Side-chain substitutions in an antibody Fv directed at a C-type lysozyme inhibitor domain

The target is a C-type lysozyme inhibitor domain-containing protein, represented by this sequence: MTKPILAAVLATALLAPTASHAVETSLQIQLGAQSDFERRTMVYDCATEAPVTVTYINAAPNFLALVPIAEQPEPLIFVSLISGSGVRYASGQWIWWSKGAEASLYDATLGEDAEPVLACSEVNNTP

The binder is an antibody Fv with these starting chains: VH: QVQLVQSGAEVKKPGASVKVSCKASGYTFTDDSNHWVRQAPGQGLEWIGYIYDGNGMTYYNQKFKNRVTMTRDTSTSTAYMELSRLRSEDTAVYYCARVDPSAKPFDDGFAIWGQGTTLTVSS VL: DIQMTQSPSSLSASVGDRVTITCKASQSVSKFGVNYLNWYQQKPGKAPKLLIYAASRLASGVPSRFSGSGSGTDFTLTISPVQAEDFATYYCQQTSDPPWTFGAGTKLELK

Predicted structure:
Amino acid sequence: MTKPILAAVLATALLAPTASHAVETSLQIQLGAQSDFERRTMVYDCATEAPVTVTYINAAPNFLALVPIAEQPEPLIFVSLISGSGVRYASGQWIWWSKGAEASLYDATLGEDAEPVLACSEVNNTP
Amino acid sequence: QVQLVQSGAEVKKPGASVKVSCKASGYTFTDDSNHWVRQAPGQGLEWIGYIYDGNGMTYYNQKFKNRVTMTRDTSTSTAYMELSRLRSEDTAVYYCARVDPSAKPFDDGFAIWGQGTTLTVSS
Amino acid sequence: DIQMTQSPSSLSASVGDRVTITCKASQSVSKFGVNYLNWYQQKPGKAPKLLIYAASRLASGVPSRFSGSGSGTDFTLTISPVQAEDFATYYCQQTSDPPWTFGAGTKLELK
């Protein structure tokens, strides 16, 4: 007298955790029907392991900078501020200040005497 | 050494326009902004706005927004301010000014001034 | 707009005196840990001359007898000791919020 043993091959589909994959997001902004739109990419030496690449979007009256920030997976969008010297761009606590071939990143929470978090100059190809 | 040299005195009638020039020397013109400040006779100082000479970005005091236009010519290192629909109240000395070329980003003090341009608006 | 109120509107002093001029903003001019307040000197027929920036920073070439202090809404320019060349009009300026605005001025006269 033998009981039938149903060997269910339980395919334990171990729900392997799907590798956490950030949803890619895009935003399309219409900046008006103007012919003076300019997108300019600058590569900076900031004394970091890799050069810092900043994209400037100049579409008067809108002036933006896309600035890579450590610990952020994507560049942050910085918006221009009124400033006396150069162009200051802000994103949260961060200030990106560009002036000619130089640029600097500041943490605005650290006050007026703080050293820049990054001090950068445009990369050139000198033999 | 950094210098700002302005155009000469102007006499205008009400309703006309004036264009004042400010020629810069002694630094890279496109690295920074030109500010404009005026002073009516016996009065204090009034900020009009600025242009960033590198990309043409402008900010105007709302009081002048519909009457002022700031431009620059990078080939001649010259900034311009045009004021339209002139009134007698626009009679003033008009200065261009800049921040020190070595200033830190939070320094908004005008260390460098042009000699001033006298505008007289009278009928 | 941020109103800048200077006090006094005028004062008399002798060479060697200590002079204090105040500037009060209608709202805070401090942002990101920076006080956006400048001081200028102007003599008749001349462009203004920057003395102090960021409330307390001495501009290049300005004698150390000029000093600035304060934060937020209340700021002070001190001249000590007053010299003969210091008789002029003094203006404060805020650059925190547009439009950037100046005080009405304080005239320092020889007593």

The site centers on a target loop running from L81 to G86 and on strand residues that include V87, R88, W97, K99 and Y106. It extends to the target's helical A108 and T109 and to an acidic loop bearing E112 and D113. Antibody residues are marked heavy or light and numbered sequentially along each chain. All structures and effects described here come from prediction, and none from a binding measurement. Each mutant is compared with the parent, the best design up to that point.

1. Heavy V99D alters a CDR-H3 valine lying against target G84 and S85, and light T95L alters a residue with no stable target contact. The mutant ranks level with the parent, which is retained. The aspartate still meets target S85, suggesting that the valine's contact with G84 is dispensable.

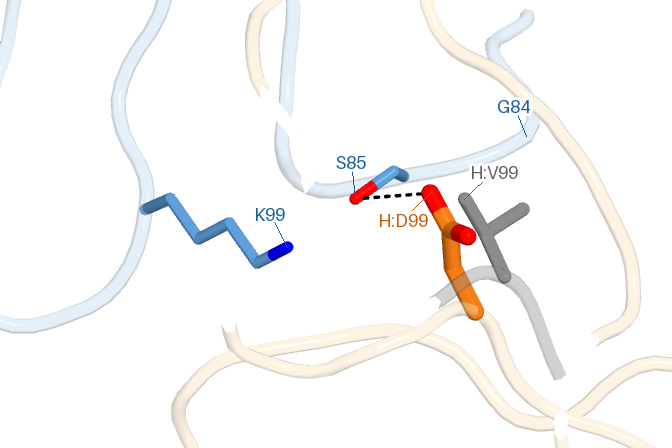
Heavy V99D beside target G84, S85 and K99, with the old side chain gray, the new one orange and target residues blue. The close-ups each come from a single predicted structure, whose polar contacts are dashed; only those that persist from model to model count as bonds in the text.

2. Light R57N replaces a CDR-L2 arginine that forms salt bridges with target E112 and D113. The substitution is computed to be neutral and is set aside. Asparagine only grazes E112, so the bridges probably add little, as is common when water competes for charged groups.

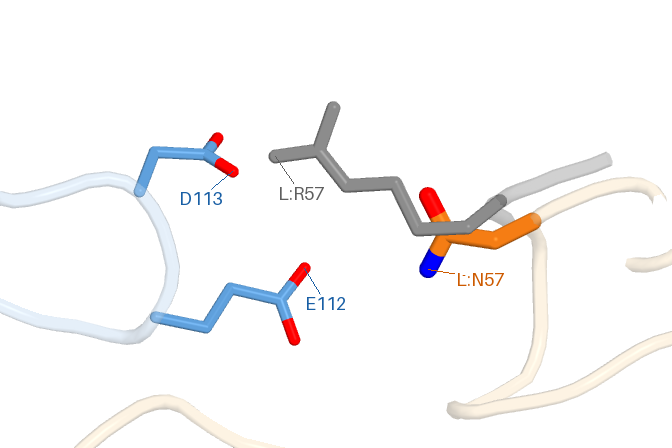
Light R57N with target E112 and D113.

3. Light W100S removes a CDR-L3 ring that covers target I82, S83 and G84. The ranking hardly moves, and the parent stays. Serine makes no lasting contact and heavy W47 loses target I82, although heavy H35 now rests against G84. The contacts do not readily explain this tolerance.

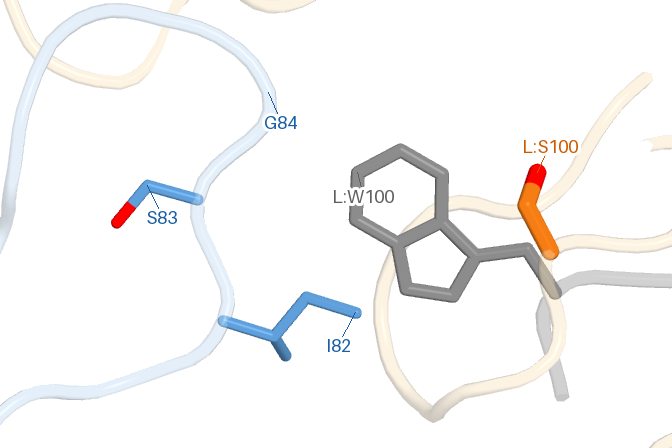
Light W100S with target I82, S83 and G84.

4. Heavy D107T, at a position without steady contact, accompanies light F32Y in CDR-L1, where phenylalanine touches target A108. Predicted binding is about the same, and neither is kept. The tyrosine also reaches target Q93 and T109, while the threonine brushes G84, S85 and R88, apparently with little net benefit.

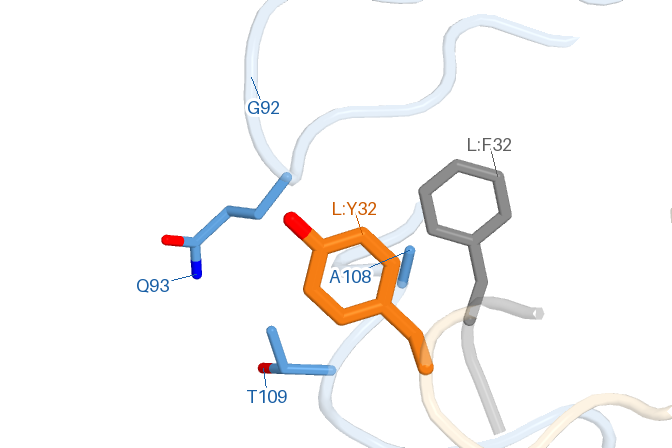
Light F32Y with target G92, Q93, A108 and T109.

5. Light F32Y is next paired with light Y36W; the original rings touch target A108 and, marginally, R88, respectively. This mutant is expected to be a stronger binder and becomes the parent. Light Y32 now sits among target L81, A90, I95 and A108, and light W36 lies against R88. Nonpolar burial and a cation–π interaction are plausible reasons, but their contributions cannot be separated here.

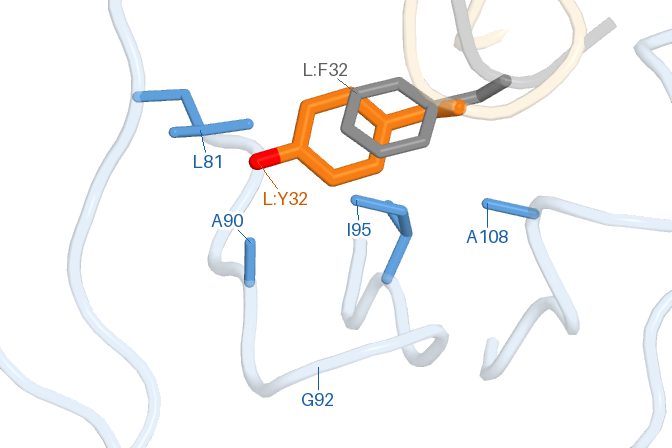
Light F32Y with target L81, A90, G92, I95 and A108.

6. Heavy D108Q replaces a CDR-H3 aspartate that forms a salt bridge with target R88 and a hydrogen bond to the G84 backbone. It ranks worse and is dropped. Glutamine offers only a hydrogen bond to R88, and light W36 loses its contact with that arginine. The short, charged side chain probably both complements R88 and positions it.

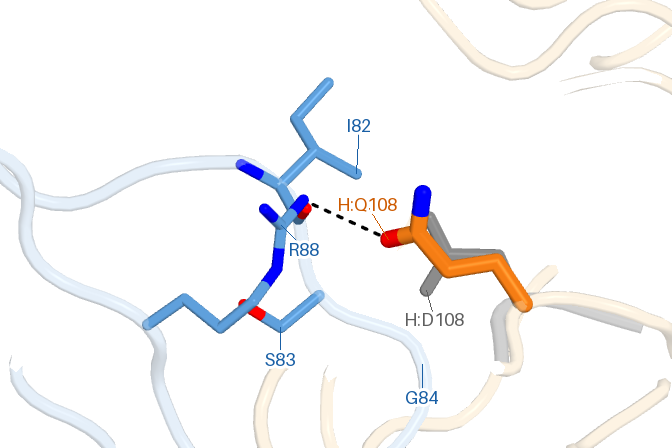
Heavy D108Q with target I82, S83, G84 and R88.

7. Heavy D32Y changes a CDR-H1 aspartate that hydrogen-bonds to target S85 and the G86 backbone and pairs with the charge of K99. The computed effect is negligible, so the parent stands. Tyrosine lies along S85 and K99 and hydrogen-bonds to the lysine, while heavy S33 gains a backbone bond to target G84. These gains may offset the lost salt bridge.

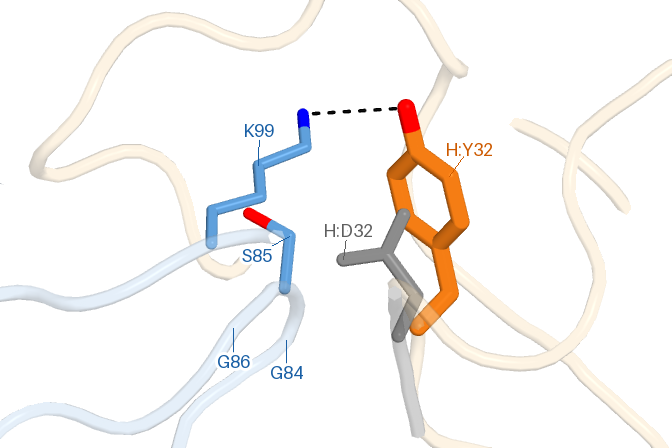
Heavy D32Y with target G84, S85, G86 and K99.

8. Light G33N adds a side chain where glycine only skims target A108, G111 and E112. The substitution is computed to be favorable and is carried forward. Asparagine hydrogen-bonds to the backbone of target A108 and T109, which likely anchors CDR-L1 to this helical segment.

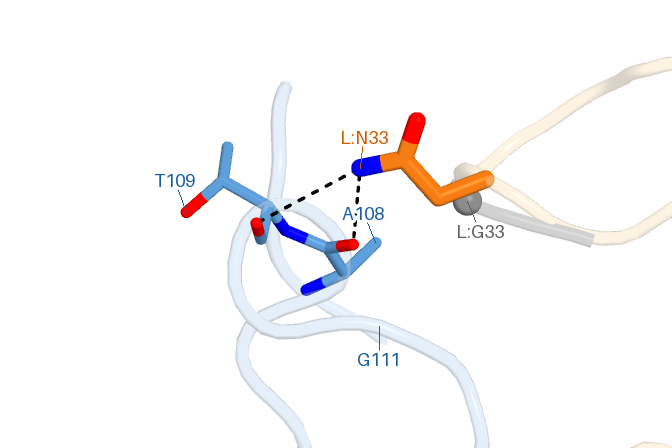
Light G33N with target A108, T109 and G111.

9. Light W36E and light P98W replace residues resting on target R88 and I82, respectively. The mutant ranks far worse and is discarded. Light W98 keeps the I82 contact, but the glutamate scarcely reaches R88 despite its opposite charge, and heavy P105 and F106 lose contacts with target R88, Y106 and E112. Loss of one indole, crowding by the other, or both could be responsible.

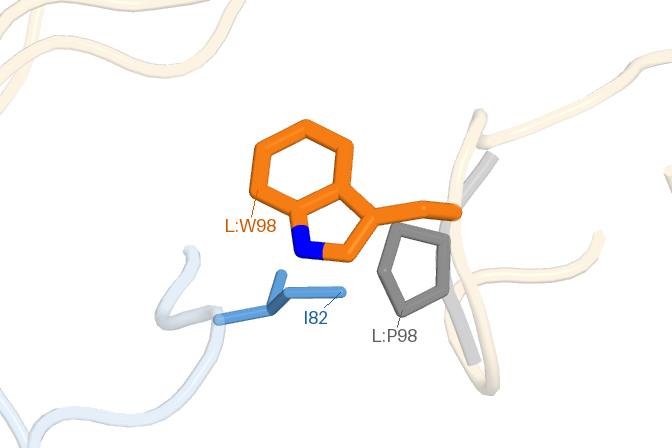
Light P98W with target I82.

10. Heavy D32Y returns with light N33Q, changing the aspartate that engages target S85, G86 and K99 and the asparagine bonded to A108 and T109. A weaker binder is expected, and the parent is kept. The tyrosine behaves as before, whereas the glutamine holds T109 but loses the A108 bond. Since heavy D32Y alone is neutral in an earlier parent, the longer amide is the likelier cause.

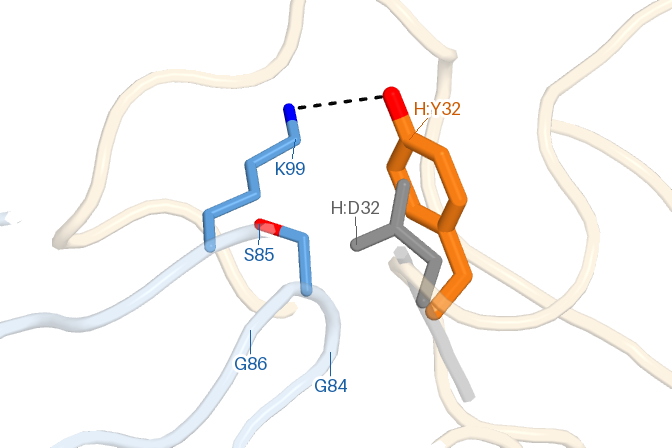
Heavy D32Y in the double mutant, with target G84, S85, G86 and K99.

11. Light W36F shrinks the ring that lies against target R88. This is computed to be unfavorable, so tryptophan remains. Phenylalanine makes only glancing contact with R88, while light Y32 loses target A90 and light N33 loses its bond to A108. The broader indole probably suits the arginine better and may also brace CDR-L1.

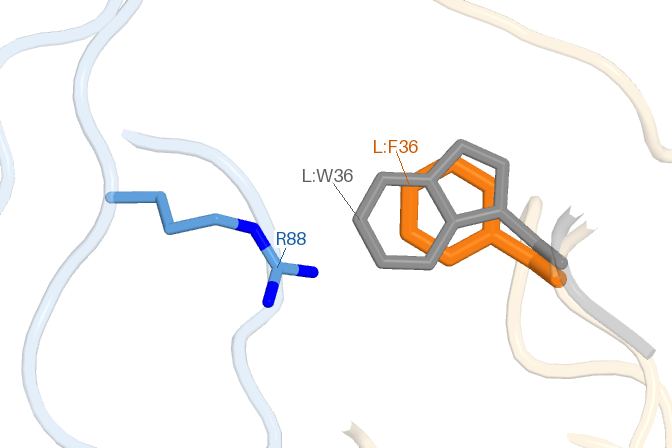
Light W36F with target R88.

12. Light R57K exchanges the arginine bridging target E112 and D113 for another cation. Mutant and parent rank alike, and arginine is retained. Lysine preserves both salt bridges, though the similar result with asparagine suggests that this position is simply permissive.

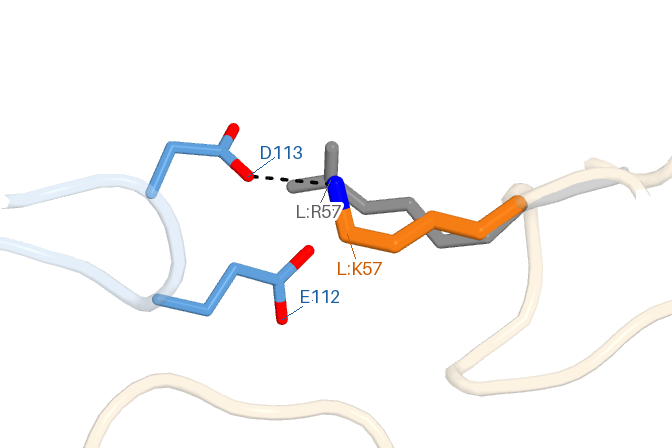
Light R57K with target E112 and D113.

13. Heavy P101Q replaces a CDR-H3 proline whose backbone hydrogen-bonds to target K99. No appreciable change in binding is predicted, and the parent continues. Glutamine makes the same bond, presumably because it requires only main-chain atoms.

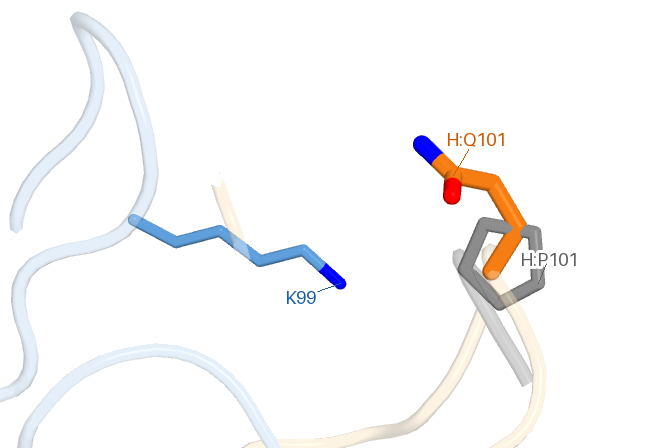
Heavy P101Q with target K99.

14. Light N33L puts a nonpolar group in place of the amide bonded to the backbone of target A108 and T109. The mutant is expected to be a weaker binder and is not kept. Leucine touches target T109 and G111, but its side chain cannot hydrogen-bond. Together with the glycine and glutamine variants, this points to a preference for a short polar side chain.

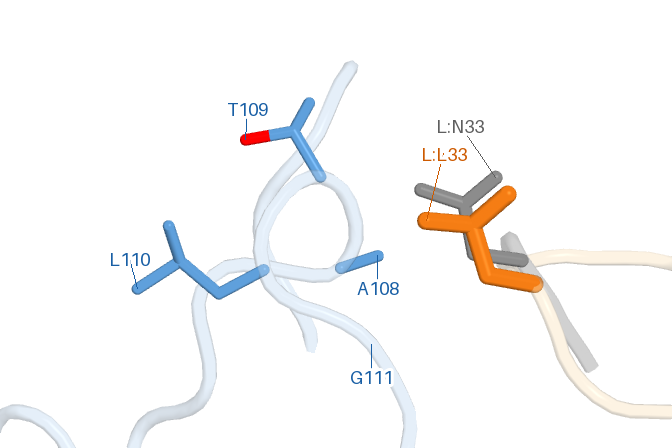
Light N33L with target A108, T109, L110 and G111.

15. Heavy K104G removes a CDR-H3 side chain that only just reaches target W97. It ranks better and gives the new parent. Glycine itself makes little contact, but the heavy A103 backbone gains a hydrogen bond to target S85, and heavy S33 bonds to the backbone of S83 and G84. Added flexibility, or the loss of a positive charge at a site containing R88 and K99, may let the loops settle closer.

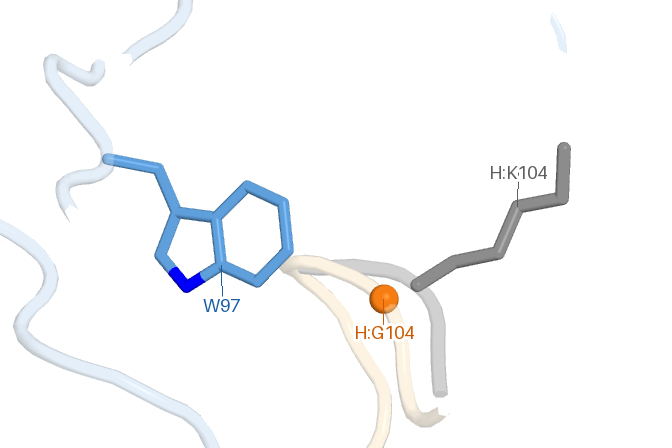
Heavy K104G with target W97.

16. Heavy M57Q alters a CDR-H2 methionine in contact with target F63 and V87. The substitution is computed to make little difference and is left out. Glutamine keeps F63 and trades V87 for a hydrogen bond to target S80, apparently an even exchange.

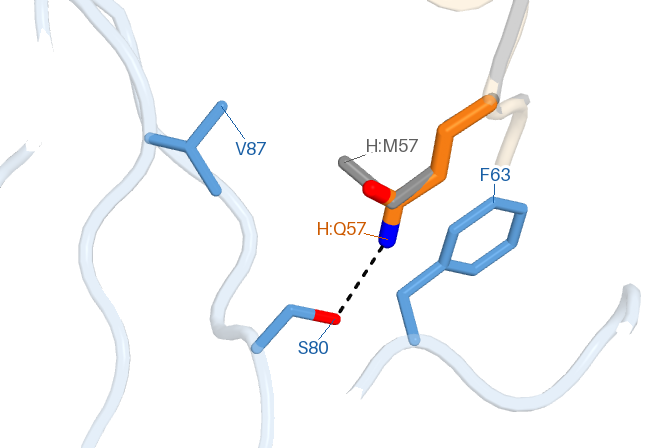
Heavy M57Q with target F63, S80 and V87.

17. Heavy M57R changes the same methionine, and light Y32F removes the hydroxyl from the ring set among target L81, A90, I95 and A108. The pair ranks worse, leaving the parent in place. Phenylalanine keeps those contacts and arginine engages target F63 and S80 as glutamine does, but heavy S33 loses its bonds to S83 and G84. Either the added charge or the missing hydroxyl could contribute.

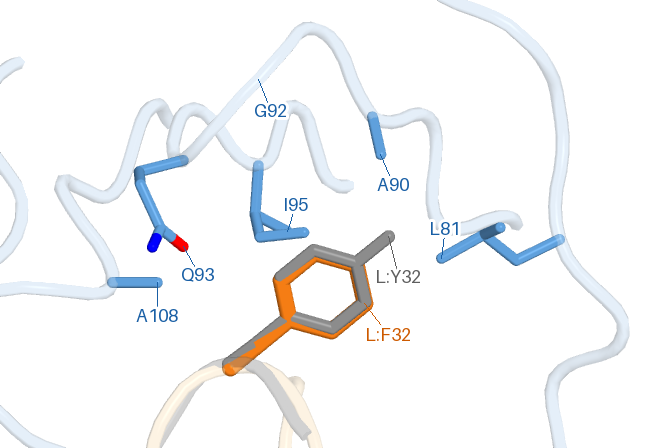
Light Y32F with target L81, A90, G92, Q93, I95 and A108.

The best design overall is mutant 15, which carries light F32Y, G33N and Y36W together with heavy K104G. It ranks far better than the start, and its interface is predicted with confidence. Its sequence is: VH: QVQLVQSGAEVKKPGASVKVSCKASGYTFTDDSNHWVRQAPGQGLEWIGYIYDGNGMTYYNQKFKNRVTMTRDTSTSTAYMELSRLRSEDTAVYYCARVDPSAGPFDDGFAIWGQGTTLTVSS VL: DIQMTQSPSSLSASVGDRVTITCKASQSVSKYNVNWLNWYQQKPGKAPKLLIYAASRLASGVPSRFSGSGSGTDFTLTISPVQAEDFATYYCQQTSDPPWTFGAGTKLELK

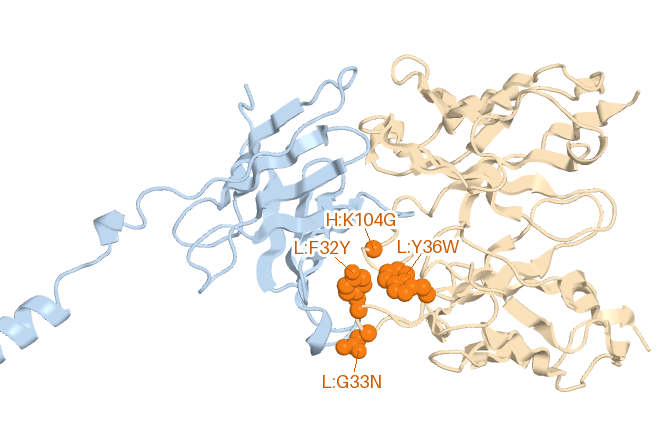
The final complex, with the target pale blue, the binder pale orange and side chains that differ from the start as orange spheres.

The predictions favor a binder that engages target R88 with both a short acid at heavy 108 and a broad aromatic ring, tryptophan, at light 36. They also favor asparagine at light 33, bonded to the target backbone at A108, and glycine over lysine at heavy 104. An aromatic ring at light 32 covers the target's nonpolar L81, A90, I95 and A108, although the advantage of tyrosine is never isolated. Heavy W47, Y50 and Y59 surround target I82 in the final model but remain untested.

Light 57 and 100 and heavy 32 and 101 tolerate the single substitutions tried, and heavy 57 accepts glutamine, so a modelled contact, even a salt bridge, need not be essential. The predictions argue against replacing the acid at heavy 108 with a neutral amide, shrinking the ring at light 36, or making light 33 nonpolar or, probably, longer. They also disfavor heavy M57R combined with light Y32F and, most strongly, light W36E combined with light P98W.